# Side-chain replacements in an antibody Fv against the J domain of diphthamide biosynthesis protein 4

The target is the J domain of diphthamide biosynthesis protein 4 from Gibberella zeae.

Target sequence: THYQVLNITSALLDTQHDSTPLIKRAYHRALLRNHPDKVANSDPSSVFFTVDQITTALNVLSSPSARVAYDAAL

Starting Fv, numbered sequentially along each chain: VH: QVQLVQSGAEVKKPGASVKVSCKAFGYTFTSSVIHWVRQAPGQGLEWVGWIVPKNGKTNYAQKFQGRVTMTRDTSISTAYMELSRLRSDDTAVYYCARYAVEVESGYFTVYWGQGTMVTVSS VL: DIQMTQSPSSVSASVGDRVTIACRASQSISISLNWYQQRPGKAPQLLIYAAKFLVSGVPSRFSGSGSGTDFTLTINSLQPEDFATYYCQQVSSYSSTFGGGTKLEIK

All structures and changes in binding are computed predictions, unconfirmed by measurement.

1. The variant with heavy-chain K57R and light-chain I31V is predicted to engage the target about as strongly as the parent sequence. The arginine gains a hydrogen bond to the backbone of target A40, while the shorter valine only grazes target L31 and V51, where isoleucine packs. Gain and loss may cancel, and neither replacement is kept.

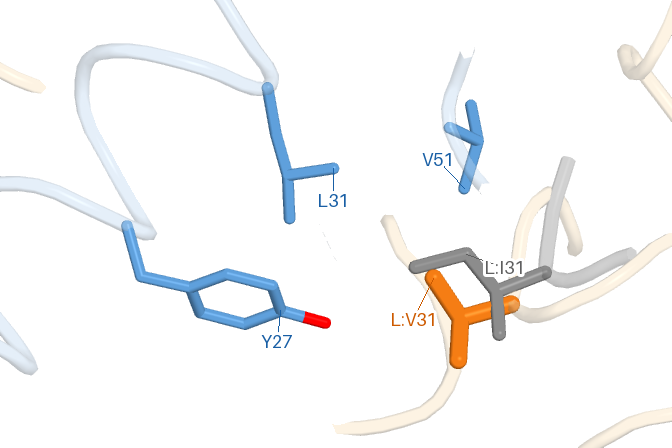
Light-chain I31V beside target Y27, L31 and V51, with the old side chain gray, the new one orange and target residues blue. In every panel, a dashed line is a polar contact in that particular model; the text follows the consensus of the predictions, so the two can differ.

2. Following heavy-chain E104R and light-chain F53L, the target is expected to be bound far worse. In the parent sequence, F53 lies against target Y27, H28 and L31, and E104 brushes target R29. The variant cannot be placed reliably, so ring loss and repulsion between arginines are only possible causes. Both replacements are dropped.

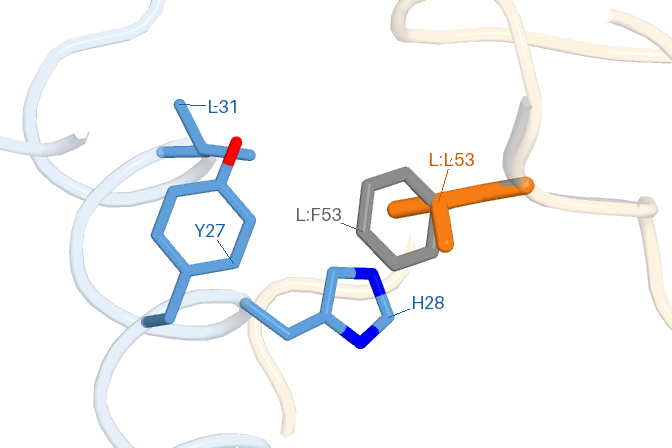
Light-chain F53L, laid onto the parent pose, with target Y27, H28 and L31.

3. Together, light-chain I31W and F53T sharply lower predicted affinity and are discarded. No dependable complex emerges. Tryptophan may crowd target L31 and V51, where isoleucine fits, and threonine may be too small to cover the surface beneath the phenylalanine ring.

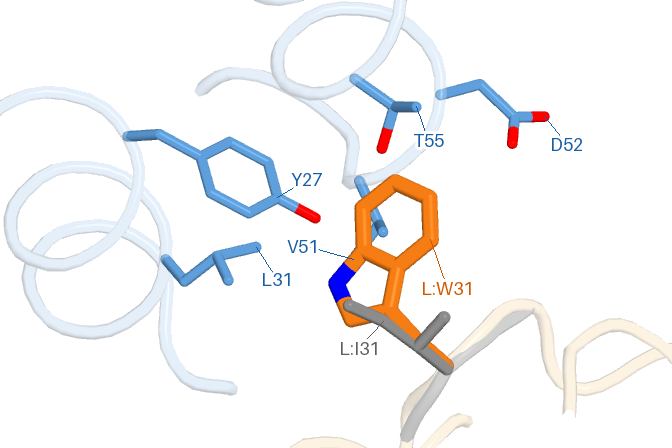
Light-chain I31W, laid onto the parent pose, with target Y27, L31, V51, D52 and T55.

4. The variant with heavy-chain Y99R and light-chain F53Y is predicted to engage the target more strongly, and becomes the parent sequence. R99 retains the tyrosine's packing against target D37 and adds a salt bridge. Light-chain Y53 still covers target H28 and L31, though no longer Y27. Charge pairing plausibly explains the gain, but neither replacement is tested alone.

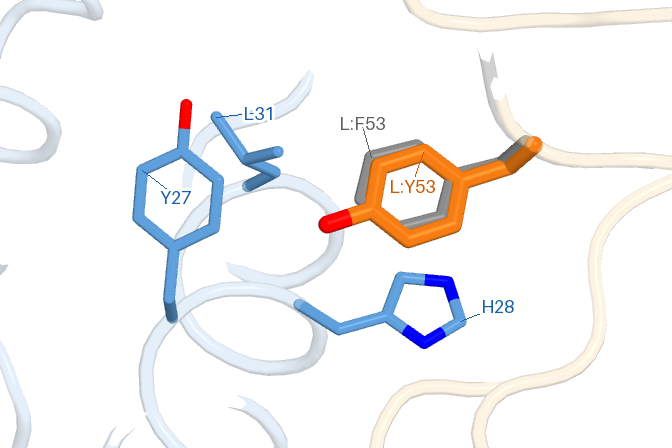
Light-chain F53Y with target Y27, H28 and L31.

5. Following heavy-chain S32G and light-chain Y94R, modelled binding is far worse, and the parent sequence stands. There, S32 skims target N41 and Y94 rests on target V39. The variant has no trustworthy pose, but glycine may loosen its loop, or arginine may be a poor neighbor for the nonpolar valine.

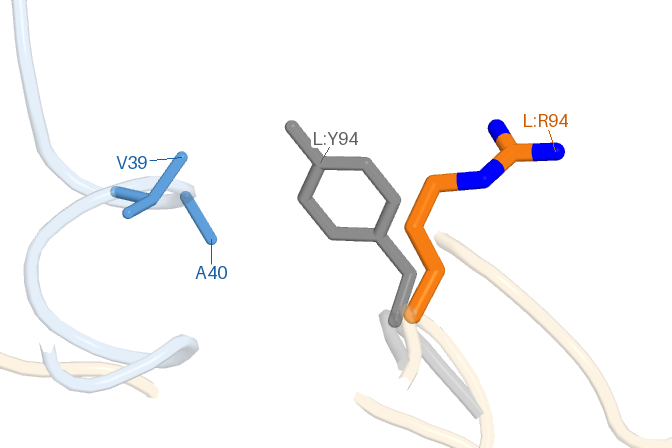
Light-chain Y94R, laid onto the parent pose, with target V39 and A40.

6. Light-chain Y49N alone greatly lowers predicted affinity and is rejected. Although it belongs to the framework, this tyrosine both packs against target H28 and hydrogen-bonds to it. The variant's placement is uncertain, but asparagine is probably too short to do both jobs.

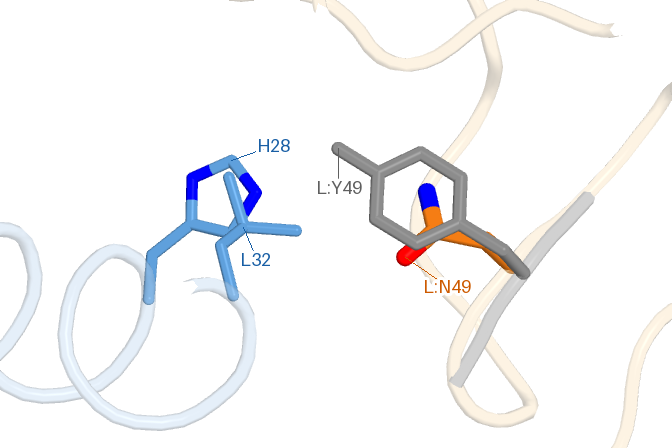
Light-chain Y49N, laid onto the parent pose, with target H28 and L32.

7. The light-chain Y94A variant is computed to engage the target about as strongly as the parent sequence, which is retained. Alanine gives up the contact with target V39, so this ring appears dispensable. The loss in round 5 therefore more likely reflects the incoming arginine, the glycine, or both.

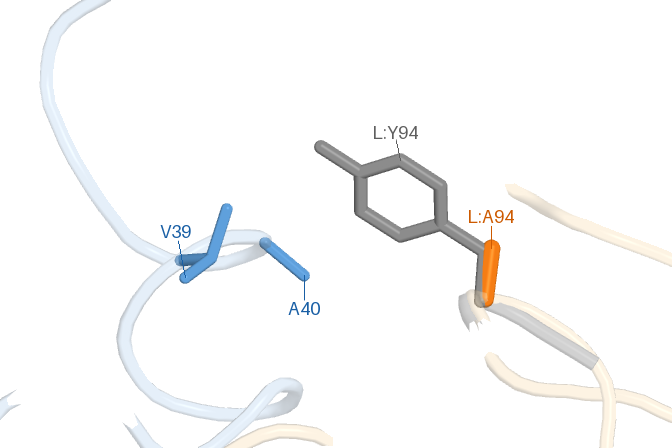
Light-chain Y94A with target V39 and A40.

8. Following heavy-chain V101I, the target is expected to be bound better, and the replacement is carried forward. Both residues pack against target L32, H35 and K38 from CDR-H3, with a backbone hydrogen bond to K38. Heavy-chain R99 now also reaches target H35. Isoleucine's extra carbon probably fills the space more fully while preserving valine's branched shape.

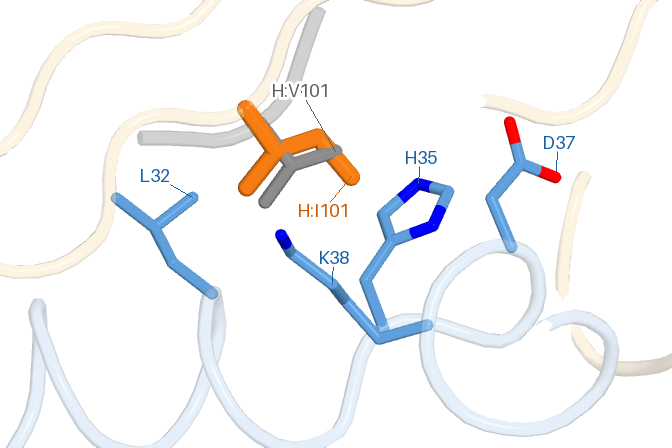
Heavy-chain V101I with target L32, H35, D37 and K38.

9. Combining heavy-chain F108L with light-chain I31V and V91I raises predicted affinity, and all three enter the parent sequence. Heavy-chain L108 keeps target L32 but releases target H35. Light-chain I91 packs against that histidine, whereas valine merely brushes target P36. Light-chain V31 loosens its contacts with target L31 and V51, and heavy-chain I101 loses its backbone hydrogen bond. Given these losses, the contacts do not fully explain the gain.

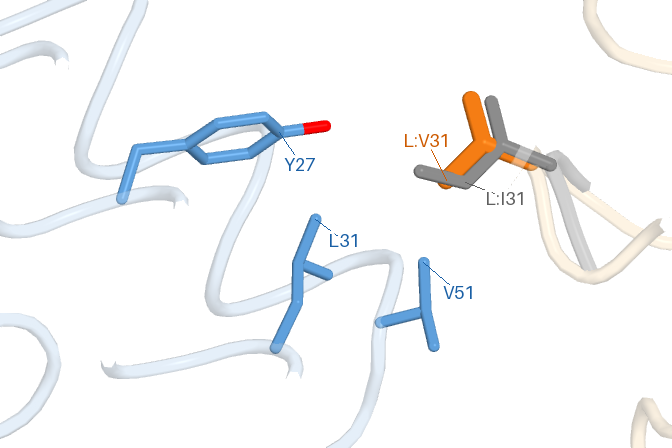
Light-chain I31V with target Y27, L31 and V51.

10. The variant with heavy-chain R99H and L108Y and light-chain Y53I is predicted to engage the target far less strongly, and is set aside. Histidine forfeits the salt bridge to target D37. Light-chain I53 still touches target H28, but light-chain Y49 loses its hold there. These losses apparently outweigh the gains, which include a hydrogen bond from heavy-chain Y108 to target H35.

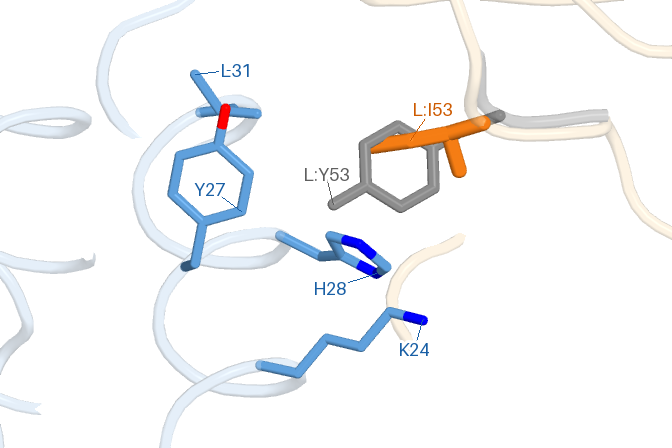
Light-chain Y53I with target K24, Y27, H28 and L31.

11. Following heavy-chain I101H, computed binding is far worse, so isoleucine stays. Histidine maintains contact with target H35 and K38 but loses L32. A flat, polar ring seems a poor substitute for a branched hydrocarbon beside that leucine.

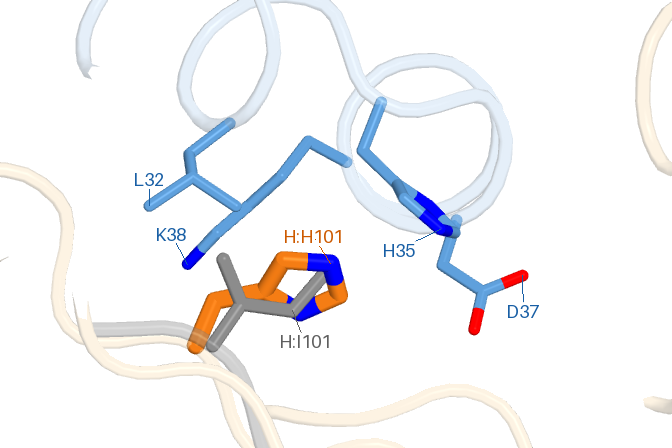
Heavy-chain I101H with target L32, H35, D37 and K38.

12. Light-chain Y53Q lowers predicted affinity and is not kept. Glutamine still meets target H28, but presumably offers a less suitable surface than a broad, rigid ring. Elsewhere, heavy-chain E104 loses its backbone hydrogen bond to target R29.

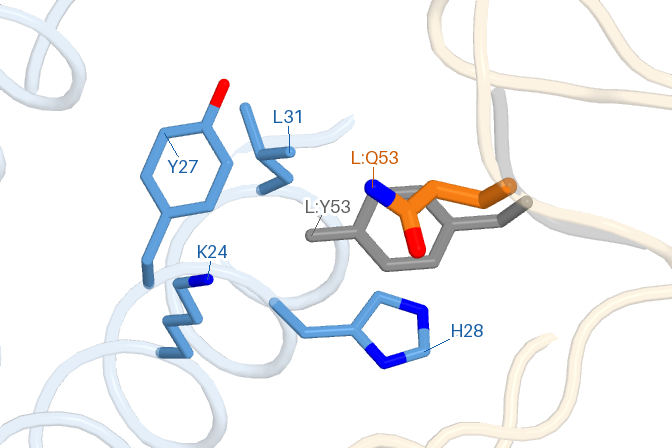
Light-chain Y53Q with target K24, Y27, H28 and L31.

13. The variant with heavy-chain I101T and Y107V and light-chain S30I is predicted to engage the target less strongly, leaving the parent sequence unchanged. The smaller threonine loses target H35, while heavy-chain position 107 only grazes target L32 either way. Light-chain I30 packs against target V51, D52 and T55 but lacks serine's hydrogen bond to D52. Either loss could contribute.

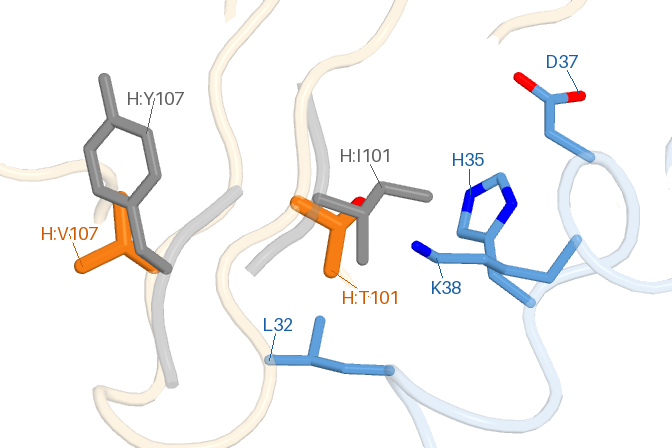
Heavy-chain I101T and Y107V with target L32, H35, D37 and K38.

14. Following light-chain K52S, S92Y and S93T, the target is expected to be bound about as well as before, and none is adopted. Unlike serine, the new tyrosine reaches target V51 and hydrogen-bonds to target D52. Light-chain S30 loses its own bond to that aspartate, so one donor may simply replace another. Neither of the other new residues makes a lasting target contact.

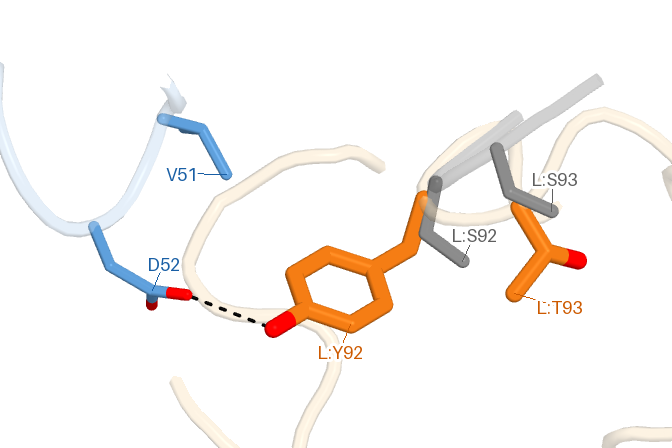
Light-chain S92Y and S93T with target V51 and D52.

15. Combining heavy-chain K54L and E104D with light-chain Y53L lowers predicted affinity, and the set is dropped. Heavy-chain L54 lacks lysine's hydrogen bond to the backbone of target N41. The shorter aspartate loses both the salt bridge and the backbone hydrogen bond to target R29, suggesting that reach matters as well as charge. Light-chain L53 still touches target H28, though without a ring.

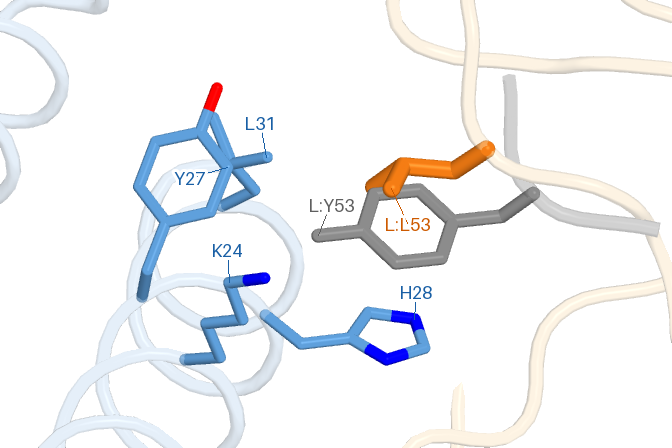
Light-chain Y53L with target K24, Y27, H28 and L31.

16. The heavy-chain T30N variant is computed to engage the target about as strongly as the parent sequence, which is retained. A glancing contact with target N41 becomes a backbone hydrogen bond. Such a bond may add little because it replaces bonds to water.

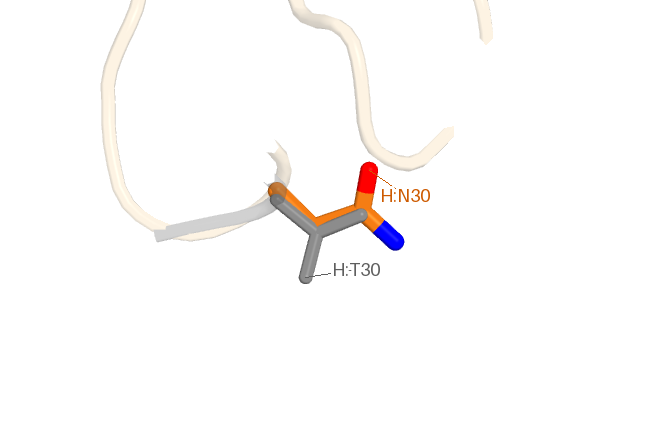
Heavy-chain T30N, with no target residue close enough to be drawn.

The best design is that of round 9, which is predicted to bind far better than the starting Fv and has a confidently modelled interface. It carries heavy-chain Y99R, V101I and F108L and light-chain I31V, F53Y and V91I.

Final sequence: VH: QVQLVQSGAEVKKPGASVKVSCKAFGYTFTSSVIHWVRQAPGQGLEWVGWIVPKNGKTNYAQKFQGRVTMTRDTSISTAYMELSRLRSDDTAVYYCARRAIEVESGYLTVYWGQGTMVTVSS VL: DIQMTQSPSSVSASVGDRVTIACRASQSISVSLNWYQQRPGKAPQLLIYAAKYLVSGVPSRFSGSGSGTDFTLTINSLQPEDFATYYCQQISSYSSTFGGGTKLEIK

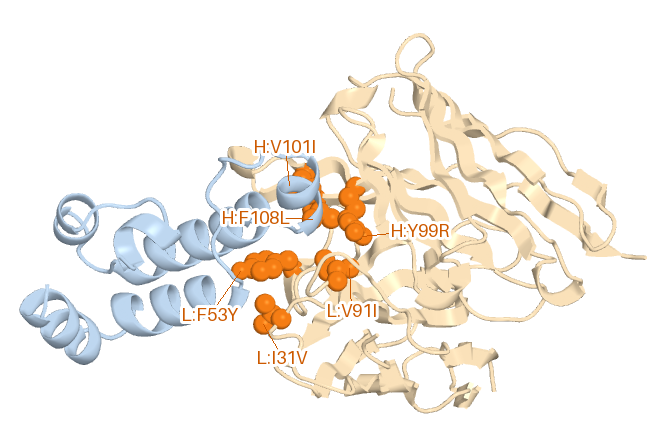
The whole final complex, with the target pale blue, the binder pale orange and side chains that differ from the start as orange spheres.

Against this target, the predictions favor branched hydrocarbons around target L32 and H35. The clearest case is isoleucine at heavy-chain 101; heavy-chain L108 and light-chain I91 are supported only as part of a group. Target H28 is best served by aromatic rings at light-chain 49 and 53, with the tyrosine at 49 also supplying a hydrogen bond. Combined replacements suggest a preference for long, charged partners: heavy-chain R99 for target D37 and heavy-chain E104 for target R29.

The predictions disfavor polar residues at heavy-chain 101, loss of either light-chain ring near target H28, and probably shorter side chains at the salt bridges. Extra hydrogen bonds around target A40, N41 and D52 bring no clear computed benefit in the variants tried.